User: The target is the regulatory protein RecX from a Prevotellaceae bacterium, possibly just one domain of it, and the binder is a nanobody.

Target sequence: MKSNDFESLYRRAGAYCARRETCRGDLEKKFRAADIDPDLIDRVLQRLEDEKFIDEQRYARAFVHDKAAFARWGRIKIRNALRLKGISRENIAIALEEEIDEKTYRQTLRDLLAAKLRTLKFDPSDRRATYLAAQKLARFAASRGFEAEAVFSEIDHLSAL

Starting nanobody: QVQLQESGGGLVQPGGSLRLSCSASGSTFIFHSMGWYRQALGKQRELVANIQYNGFTYYIDSVKGRFTISRDNAKNMVYLQMNSLKPEDTAVYFCNALQRGADSDDDEYDYWGQGTQVTVSS

Backbone model:
């Protein structure tokens, strides 16, 4: 393969990665969508990894931090998204452990549930209506990827008030 | 409203040093990356250095070893220490911040400062 195509692609991809943490899987998808020769893709990706423009562990940690802090995702949704990107089980586990502070995580869940509860209309003296409201809270939190044990624990915390 | 404010520019002799600072106001977010671009007279704006929130840094070849970028995430600040300055470093330096969308990596938001002049001449 002549180096002119390689150098052009490497330079463009490197500039992209300088500003954006990305992973091998996402870059490979972009290259394939542009119909770039598979052998050229592999060479460019290997060079980007060698030069530390991409790094799977670094990406996983950045992703966990970003989705927990900004998107306010629970661990299950974060884990599943990283699996779909081809990140190893080991790197996912390390990233989740290192980047999520349990106290902050539970506070985020509590805040989300409290905000959702304020949108629900129900008679709080009606036992059936209260039960259905709790189910809506649990489904909402589950859809954001929070673990069932944490969700039910925090819902019980709201009821104590 | 997010606003970026640069400071630290000025006139310096070749071989001198300057430290640029940039503060972000009106934001509660930690930006994915912050960086410095420069635009010399009659030229296009070019990236000089970038730092991601996790500490990964990038420099163009012409400034490696002379410039050091750093950030303080708690204060939403980014700094550029410029040593061994050369006349070709003369430019307006712009602070940049990049934010990615919460639910989609395809949503990106760029914020720019107004620029600070750096002039290197004898």
């Amino acid at each position: 393969m002549k180096s002119n195509d390689f150098e052009s692609l490497y330079r463009r991809a490197g500039a992209y990665c300088a500003r954006r943490e990305t992973c091998r899987g996402d870059l490979e998808k972009k290259f394939r969508a542009a119909d770039i020769d598979p052998d050229l893709i592999d060479r460019v990706l290997q060079r980007l990894e060698d030069e530390k423009f991409i790094d799977e562990q670094r990406y996983a940690r950045a992703f966990v931090h970003d989705k927990a802090a900004f998107a306010r995702w629970g661990r299950i949704k974060i884990r599943n998204a990283l699996r779909l990107k081809g990140i190893s089980r080991e790197n996912i586990a390390i990233a989740l452990e290192e980047e999520i502070d349990e106290k902050t995580y539970r506070q985020t869940l509590r805040d989300l549930l409290a905000a959702k509860l304020r949108t629900l209309k129900f008679d709080p003296s009606d036992r059936r209506a209260t039960y259905l409201a709790a189910q809506k809270l649990a489904r909402f939190a589950a859809s954001r990827g929070f673990e069932a044990e944490a969700v039910f624990s925090e819902i019980d915390h709201l009821s104590a008030l | 409203q997010v606003q970026l404010q640069e400071s630290g520019g000025g006139l310096v002799q070749p071989g001198g040093s300057l430290r640029l600072s940039c503060s972000a106001s009106g934001s509660t977010f930690i930006f994915h990356s912050m960086g410095w671009y420069r635009q010399a007279l009659g030229k296009q704006r070019e990236l000089v250095a970038n730092i991601q929130y996790n500490g990964f840094t990038y420099y163009i070849d012409s400034v490696k070893g002379r410039f050091t970028i750093s950030r303080d995430n708690a204060k939403n600040m980014v700094y550029l220490q410029m040593n061994s300055l050369k006349p070709e470093d003369t430019a307006v330096y712009f602070c940049n911040a990049l934010q990615r969308g919460a639910d989609s990596d395809d949503d990106e938001y760029d914020y720019w400062g107004q620029g600070t002049q750096v002039t290197v001449s004898s």

Where do they meet?

Reply: On a largely helical surface that includes the target's Cys17 to Glu21 and much of Arg58 to Trp73. Every structure and outcome here is a prediction, with nothing measured. Numbering runs sequentially along each chain, following no antibody scheme. Mutated residues are always the binder's, and the residues they touch are the target's.

User: Take phenylalanine in place of Ile30 in CDR1 and lysine in place of Gln52 in CDR2. Ile30 has no stable contact; Gln52 hydrogen-bonds to the Cys17 and Ala18 backbone and rests against Glu21. Does this design bind worse than the start?

Reply: No, it's predicted to bind better, and both mutations stay. Phe30 meets His65. Lys52 bonds to the Cys17 and Arg20 backbone and forms a salt bridge with Glu21, which may outweigh repulsion from the target's nearby Arg58.

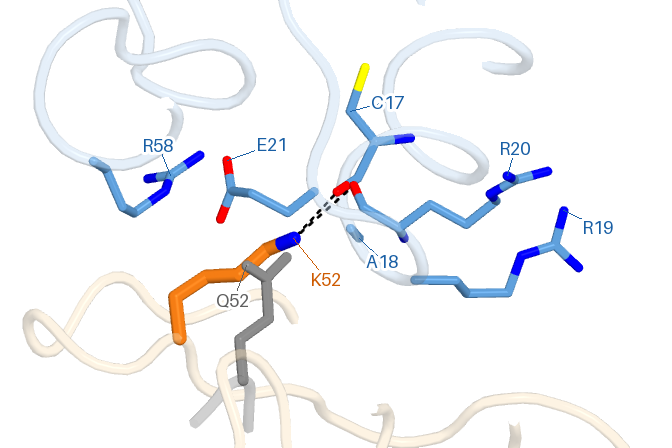
Lysine (new, orange) in place of Gln52 (old, gray), with target Cys17 to Glu21 and Arg58 in blue. The close-ups each come from a single predicted structure, whose polar contacts are dashed; the text counts only contacts that most of the models share.

User: Is serine in place of Phe29, with isoleucine in place of Phe30, an upgrade? Of these CDR1 rings, only Phe30 has a steady partner, His65.

Reply: No, a predicted downgrade. Ile30 lies against Phe70 instead, and Ser29 grazes it. The binder's CDR2 also loses some packing, which may contribute.

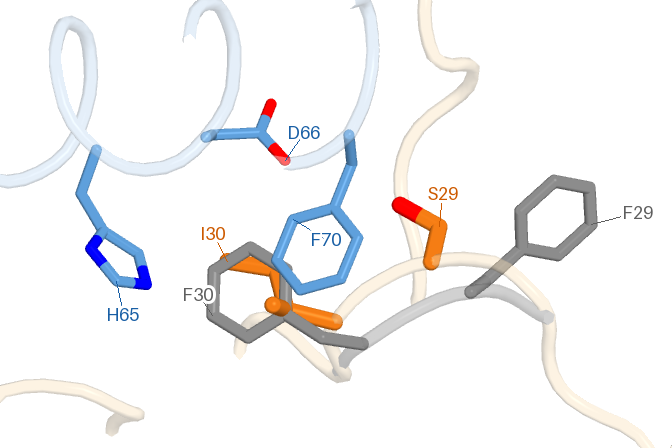
Serine and isoleucine in place of Phe29 and Phe30, overlaid near target His65, Asp66 and Phe70.

User: Asn54 leans on Arg58, while Ala102 in CDR3 touches Phe70 and Ala71 and bonds through its backbone to Lys67. Does aspartate in place of Asn54, with tyrosine in place of Ala102, reduce affinity?

Reply: Yes, predicted affinity drops. Asp54 gains a salt bridge with Arg58, but Tyr102 only brushes Lys67. The ring is probably too bulky for alanine's spot.

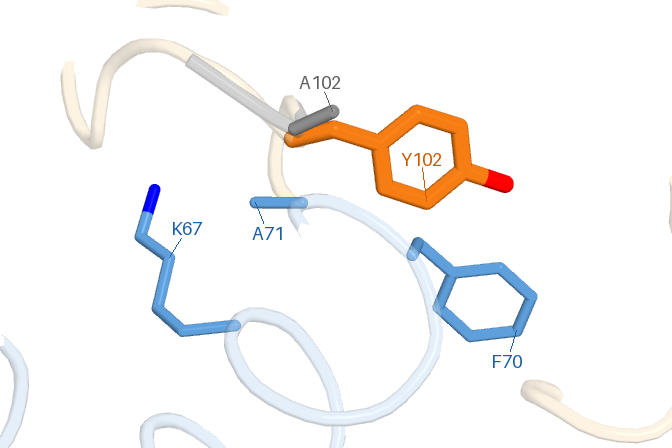
Tyrosine in place of Ala102, near target Lys67, Phe70 and Ala71.

User: Is the binder improved by glycine in place of Phe29 and tyrosine in place of Ser104? Phe29 lacks a steady partner, and Ser104 in CDR3 just reaches Lys67.

Reply: It appears not; modelled binding worsens. Tyr104 settles against Phe63 and Gly29 skims Phe70, but the binder shifts and loses CDR2 packing, perhaps cancelling any gain.

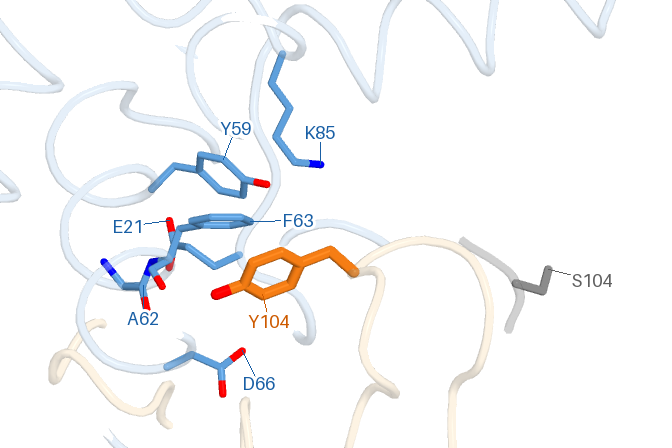
Tyrosine in place of Ser104, overlaid near target Tyr59, Phe63 and Lys85.

User: Phe30 covers His65, and the binder's Lys52 holds Glu21 and the neighboring backbone. With isoleucine in place of Phe30 and alanine in place of Lys52, can the nanobody out-bind the best design so far?

Reply: No, it's predicted to fall far short. No reliable bound arrangement emerges, so new contacts are unknown. Alanine cannot make lysine's side-chain bonds, a plausible cause.

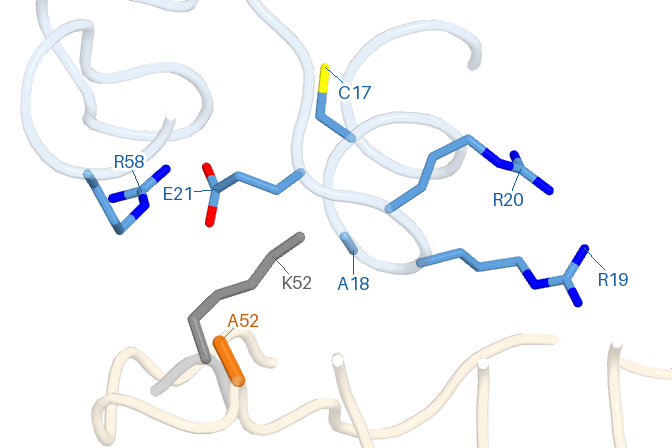
Alanine in place of binder Lys52, near target Cys17 to Glu21.

User: Consider asparagine in place of that same Lys52, Glu21's partner, and leucine in place of Asn54, which touches Arg58. Is binding worse than in the best design so far?

Reply: Yes, far worse in the prediction. Asn52 hydrogen-bonds to Glu21, but the salt bridge and backbone bonds vanish, and Leu54 hardly reaches Arg58. A short, neutral side chain seems a poor substitute for lysine.

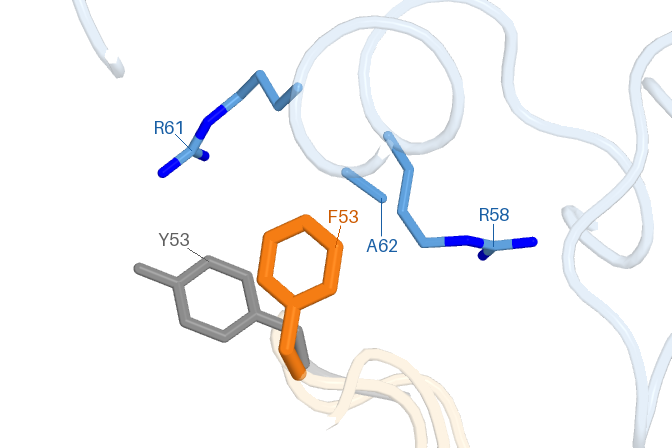
Asparagine and leucine in place of binder Lys52 and Asn54, near target Glu21 and Arg58.

User: Phe29 still has no firm contact, and Tyr53 in CDR2 only grazes Arg61. Is leucine in place of Phe29, with phenylalanine in place of Tyr53, an upgrade?

Reply: No, more of a computed sidegrade, so neither is kept. Leu29 finds no partner. The binder's new Phe53 nestles against Arg58, Arg61 and Ala62, without evident net benefit.

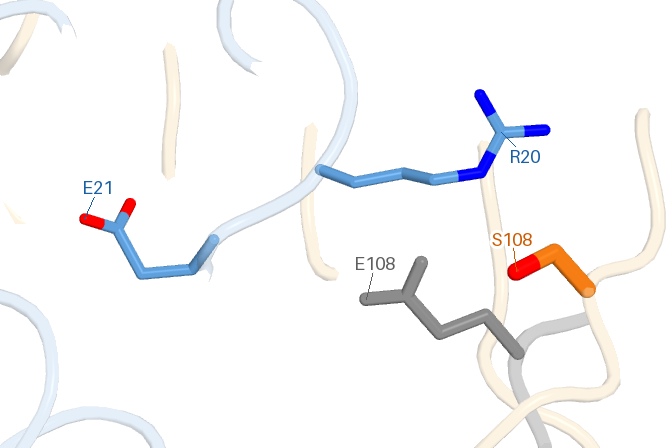
Phenylalanine in place of Tyr53, near target Arg58, Arg61 and Ala62.

User: Glu108 in CDR3 forms a salt bridge with Arg20. Does serine in place of Glu108, with glycine in place of the unengaged Phe29, reduce affinity?

Reply: Yes, it's expected to. Ser108 scarcely meets Arg20, Gly29 brushes Phe70, and the binder's Lys52 loses its bond to the Arg20 backbone. Removing the charge pair probably hurts.

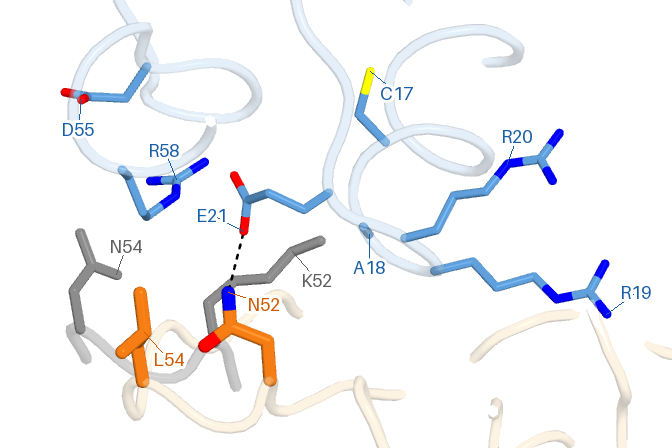
Serine in place of Glu108, near target Arg20 and Glu21.

User: His32 in CDR1 touches Ala62 and hydrogen-bonds to Asp66, while the binder's Lys52 pairs with Glu21. Is the design improved by methionine in place of His32 and arginine in place of Lys52?

Reply: It appears not; predicted binding weakens. Arg52 keeps the salt bridge and backbone bonds, but Met32 holds nothing steadily and the binder moves. Either histidine's lost bond or arginine's bulk could be responsible.

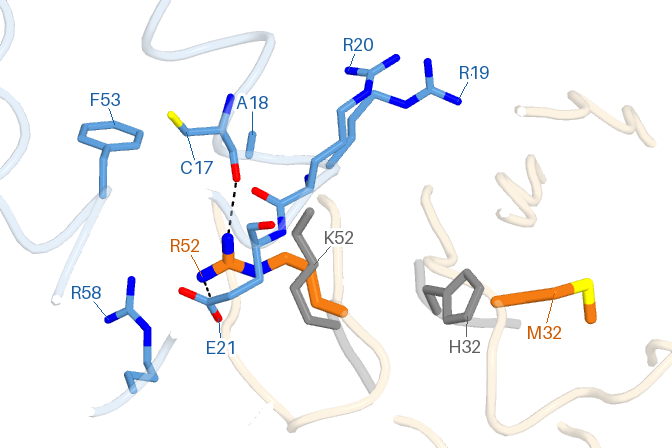
Methionine and arginine in place of binder His32 and Lys52, overlaid near target Cys17 to Glu21.

User: Ser33 in CDR1 lightly touches Ala18 and Arg19. Arg100 in CDR3 bonds to the Glu21 backbone and pairs with Asp66. Can a design with aspartate in place of Ser33 and valine in place of Arg100 out-bind the best so far?

Reply: No, it's computed to fall far short, with no trustworthy placement on the target. Losing arginine's bonds while adding an acid near the target's Glu21 might explain it.

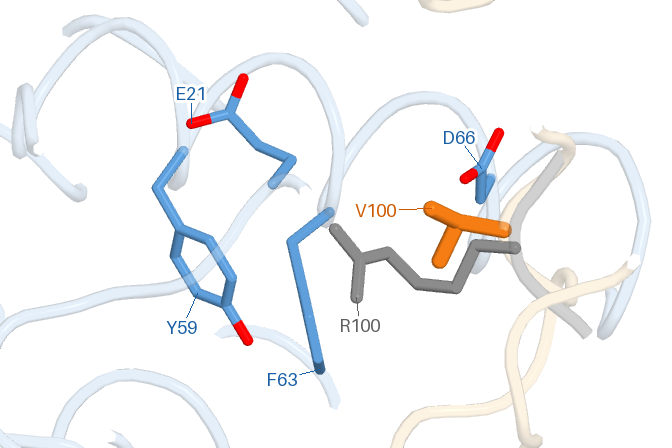
Valine in place of Arg100, laid onto the earlier pose near target Glu21, Tyr59, Phe63 and Asp66.

User: Asn54 rests on Arg58, and Leu98 in CDR3 on Arg19 and Arg20. Is binding worse with phenylalanine in place of Asn54 and isoleucine in place of Leu98?

Reply: No, it's predicted to be better, and both carry forward. Phe54 spreads across Arg61, Ala62, His65 and Glu99, while Ile98 stays on Arg19. The ring's broad coverage likely helps, though its share isn't isolated.

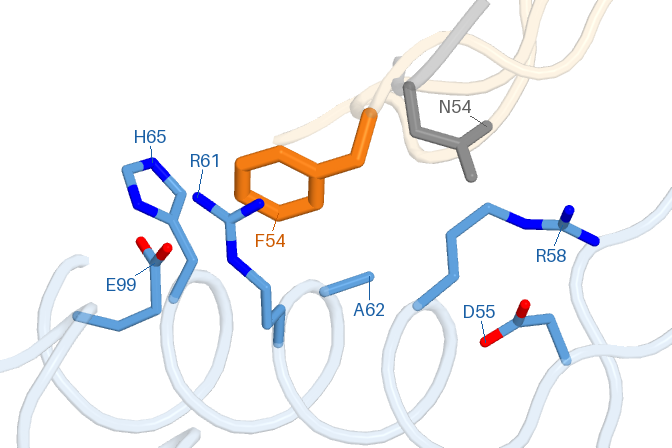
Phenylalanine in place of Asn54, near target Arg61, Ala62, His65 and Glu99.

User: Phe30 now contacts Ala62, His65, Asp66 and Phe70, and Tyr53 hydrogen-bonds to His65. Is tryptophan in place of Phe30, with histidine in place of Tyr53, an upgrade?

Reply: No, a modelled downgrade. Trp30 keeps those contacts and adds a bond to Asp66, but His53 nearly lets go of His65. The binder's His32 and Gly101 also lose hydrogen bonds, so the losses seem to dominate.

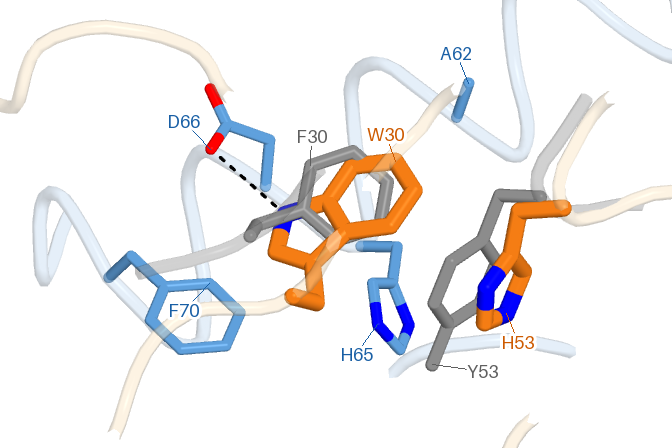
Tryptophan and histidine in place of Phe30 and Tyr53, near target His65, Asp66 and Phe70.

User: With Phe30 on that same patch and Glu108 paired with Arg20, does isoleucine in place of Phe30, plus aspartate in place of Glu108, reduce affinity?

Reply: Yes, computed affinity falls. Asp108 keeps the salt bridge, Ile30 misses Ala62, and the binder's His32 loses its bond to the Glu21 backbone. These modest changes don't clearly explain the result.

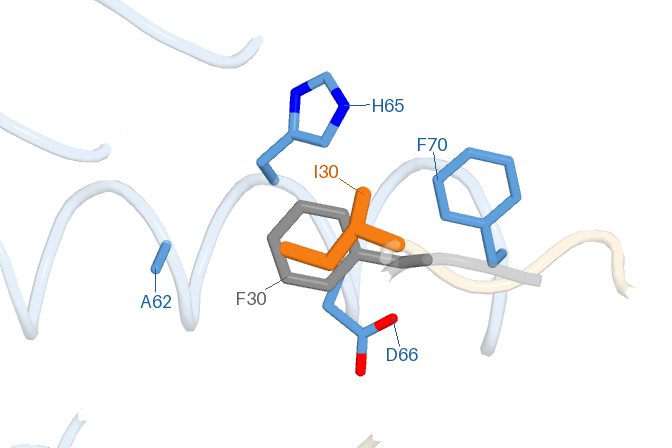
Isoleucine in place of Phe30, near target Ala62, His65, Asp66 and Phe70.

User: Phe29 now skims Phe70, and Phe56 in CDR2 lies against the target's Lys52, Phe53 and Arg58. Is the binder improved by leucine in place of both Phe29 and Phe56?

Reply: It appears not; predicted binding worsens. Leu29 still skims Phe70, but Leu56 retains only Arg58, and the binder's Lys52 loses its salt bridge. This patch may need a broad, flat ring.

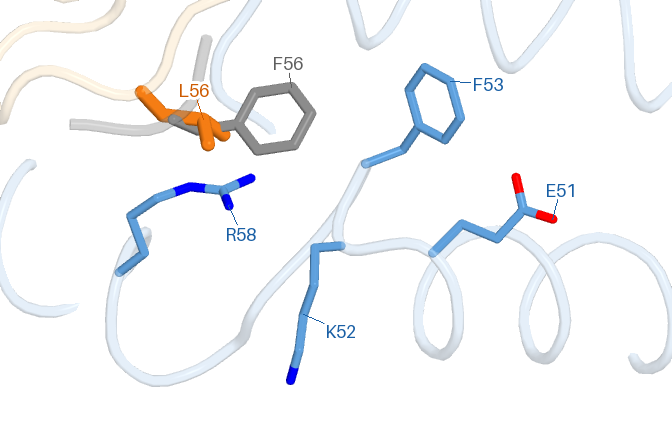
Leucine in place of Phe56, near target Lys52, Phe53 and Arg58.

User: Take glycine in place of Phe29, which grazes Phe70, and isoleucine in place of Phe30, which covers Ala62, His65, Asp66 and Phe70. Can this out-bind the best design so far?

Reply: Yes, it's predicted to, and both are kept. Ile30 gives up His65 but bonds through its backbone to Asp66, while Gly29 brushes Asp66 and Phe70. The binder's Ser33 gains a bond to the Glu21 backbone, although its Lys52 loses the salt bridge. Each mutation appeared in poorer designs, so glycine's flexibility may help only in this setting.

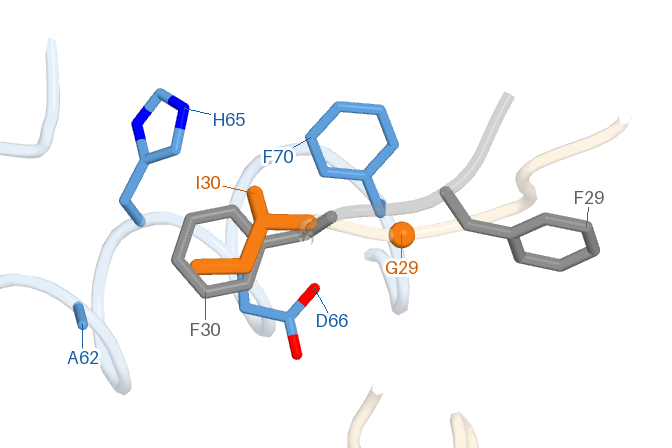
Glycine and isoleucine in place of Phe29 and Phe30, near target Ala62, Asp66 and Phe70.

User: In CDR2, Asn50 touches Ala18 and Arg19, and Phe54 touches Arg61, Ala62 and Glu99. Is binding worse with phenylalanine in place of Asn50 and leucine in place of Phe54?

Reply: Yes, worse as modelled. Phe50 keeps only Arg19, and Leu54 meets Arg58 and Arg61 but leaves Ala62 and Glu99. That again suggests a ring suits position 54, though bulk at 50 may also hurt.

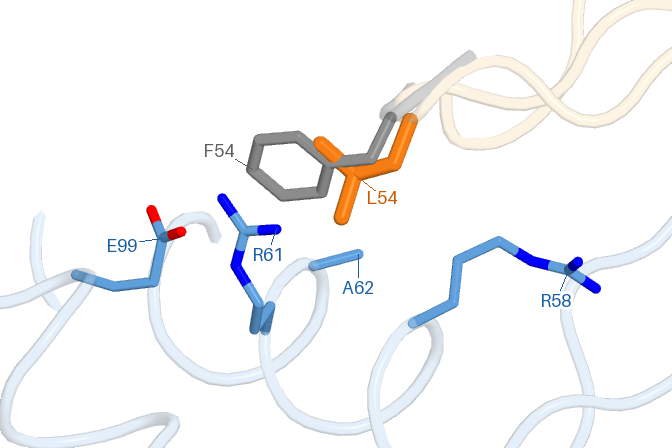
Leucine in place of Phe54, near target Arg58, Arg61, Ala62 and Glu99.

User: Ser33 bonds to the Arg19 and Glu21 backbone, and Phe56 covers the target's Lys52, Phe53 and Arg58. Is glutamine in place of Ser33, with glutamate in place of Phe56, an upgrade?

Reply: No, a large predicted downgrade. Glu56 pairs with Arg58 but abandons the other two. Gln33 bonds to the Ala18 and Arg19 backbone, and the binder's His32 comes off Arg20 and Glu21. The new salt bridge apparently cannot repay the disrupted fit.

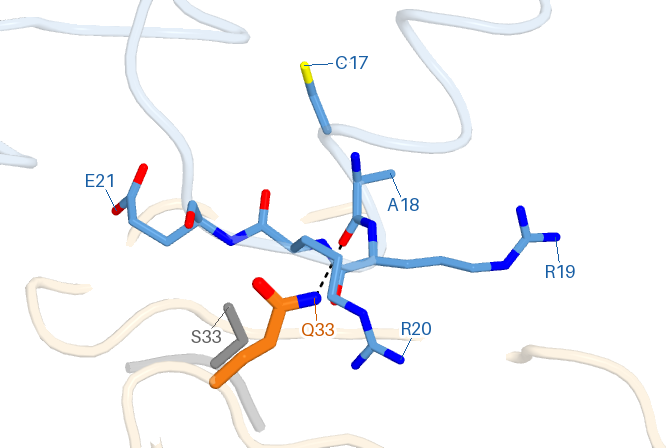
Glutamine in place of Ser33, near target Cys17 to Glu21.

User: Which design is best overall?

Reply: The one carrying Gly29, Lys52, Phe54 and Ile98, with its original Ile30 restored. It's predicted to bind far better than the start, with a confidently modelled interface.

Final sequence: QVQLQESGGGLVQPGGSLRLSCSASGSTGIFHSMGWYRQALGKQRELVANIKYFGFTYYIDSVKGRFTISRDNAKNMVYLQMNSLKPEDTAVYFCNAIQRGADSDDDEYDYWGQGTQVTVSS

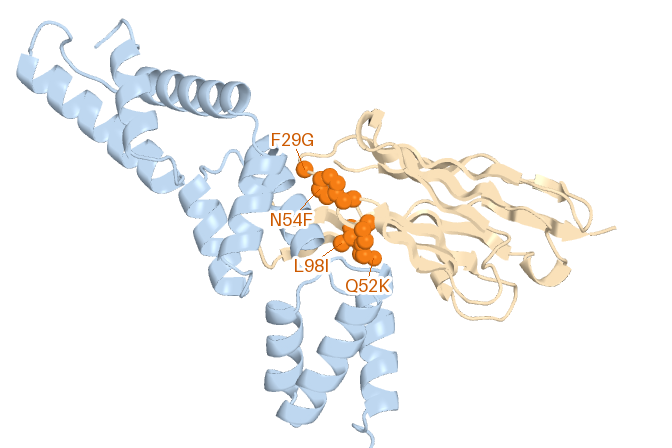
The final complex, with the target pale blue, the binder pale orange and side chains changed from the start as orange spheres.

User: What does this target want from a binder?

Reply: The predictions favor hydrogen bonds to the target's backbone from Cys17 to Glu21, supplied by the binder's His32, small Ser33 and long Lys52. They also favor acids at binder positions 108 and 110, facing the target's Arg19 and Arg20.

Aromatic rings at binder positions 53, 54, 56 and 58 cover the adjoining surface, including the target's Phe53, Arg58, Arg61 and His65. Flexible Gly29 and hydrophobic Ile30 suit the target's Asp66 and Phe70, while small CDR3 residues offer their backbone to its Lys67.

The predictions disfavor shortening binder residue 52, enlarging 33 or 102, replacing His32 or Arg100 with hydrophobic residues, and trading ring packing for a salt bridge to the target's Arg58. Because the mutations came in pairs, each single-position preference remains an inference.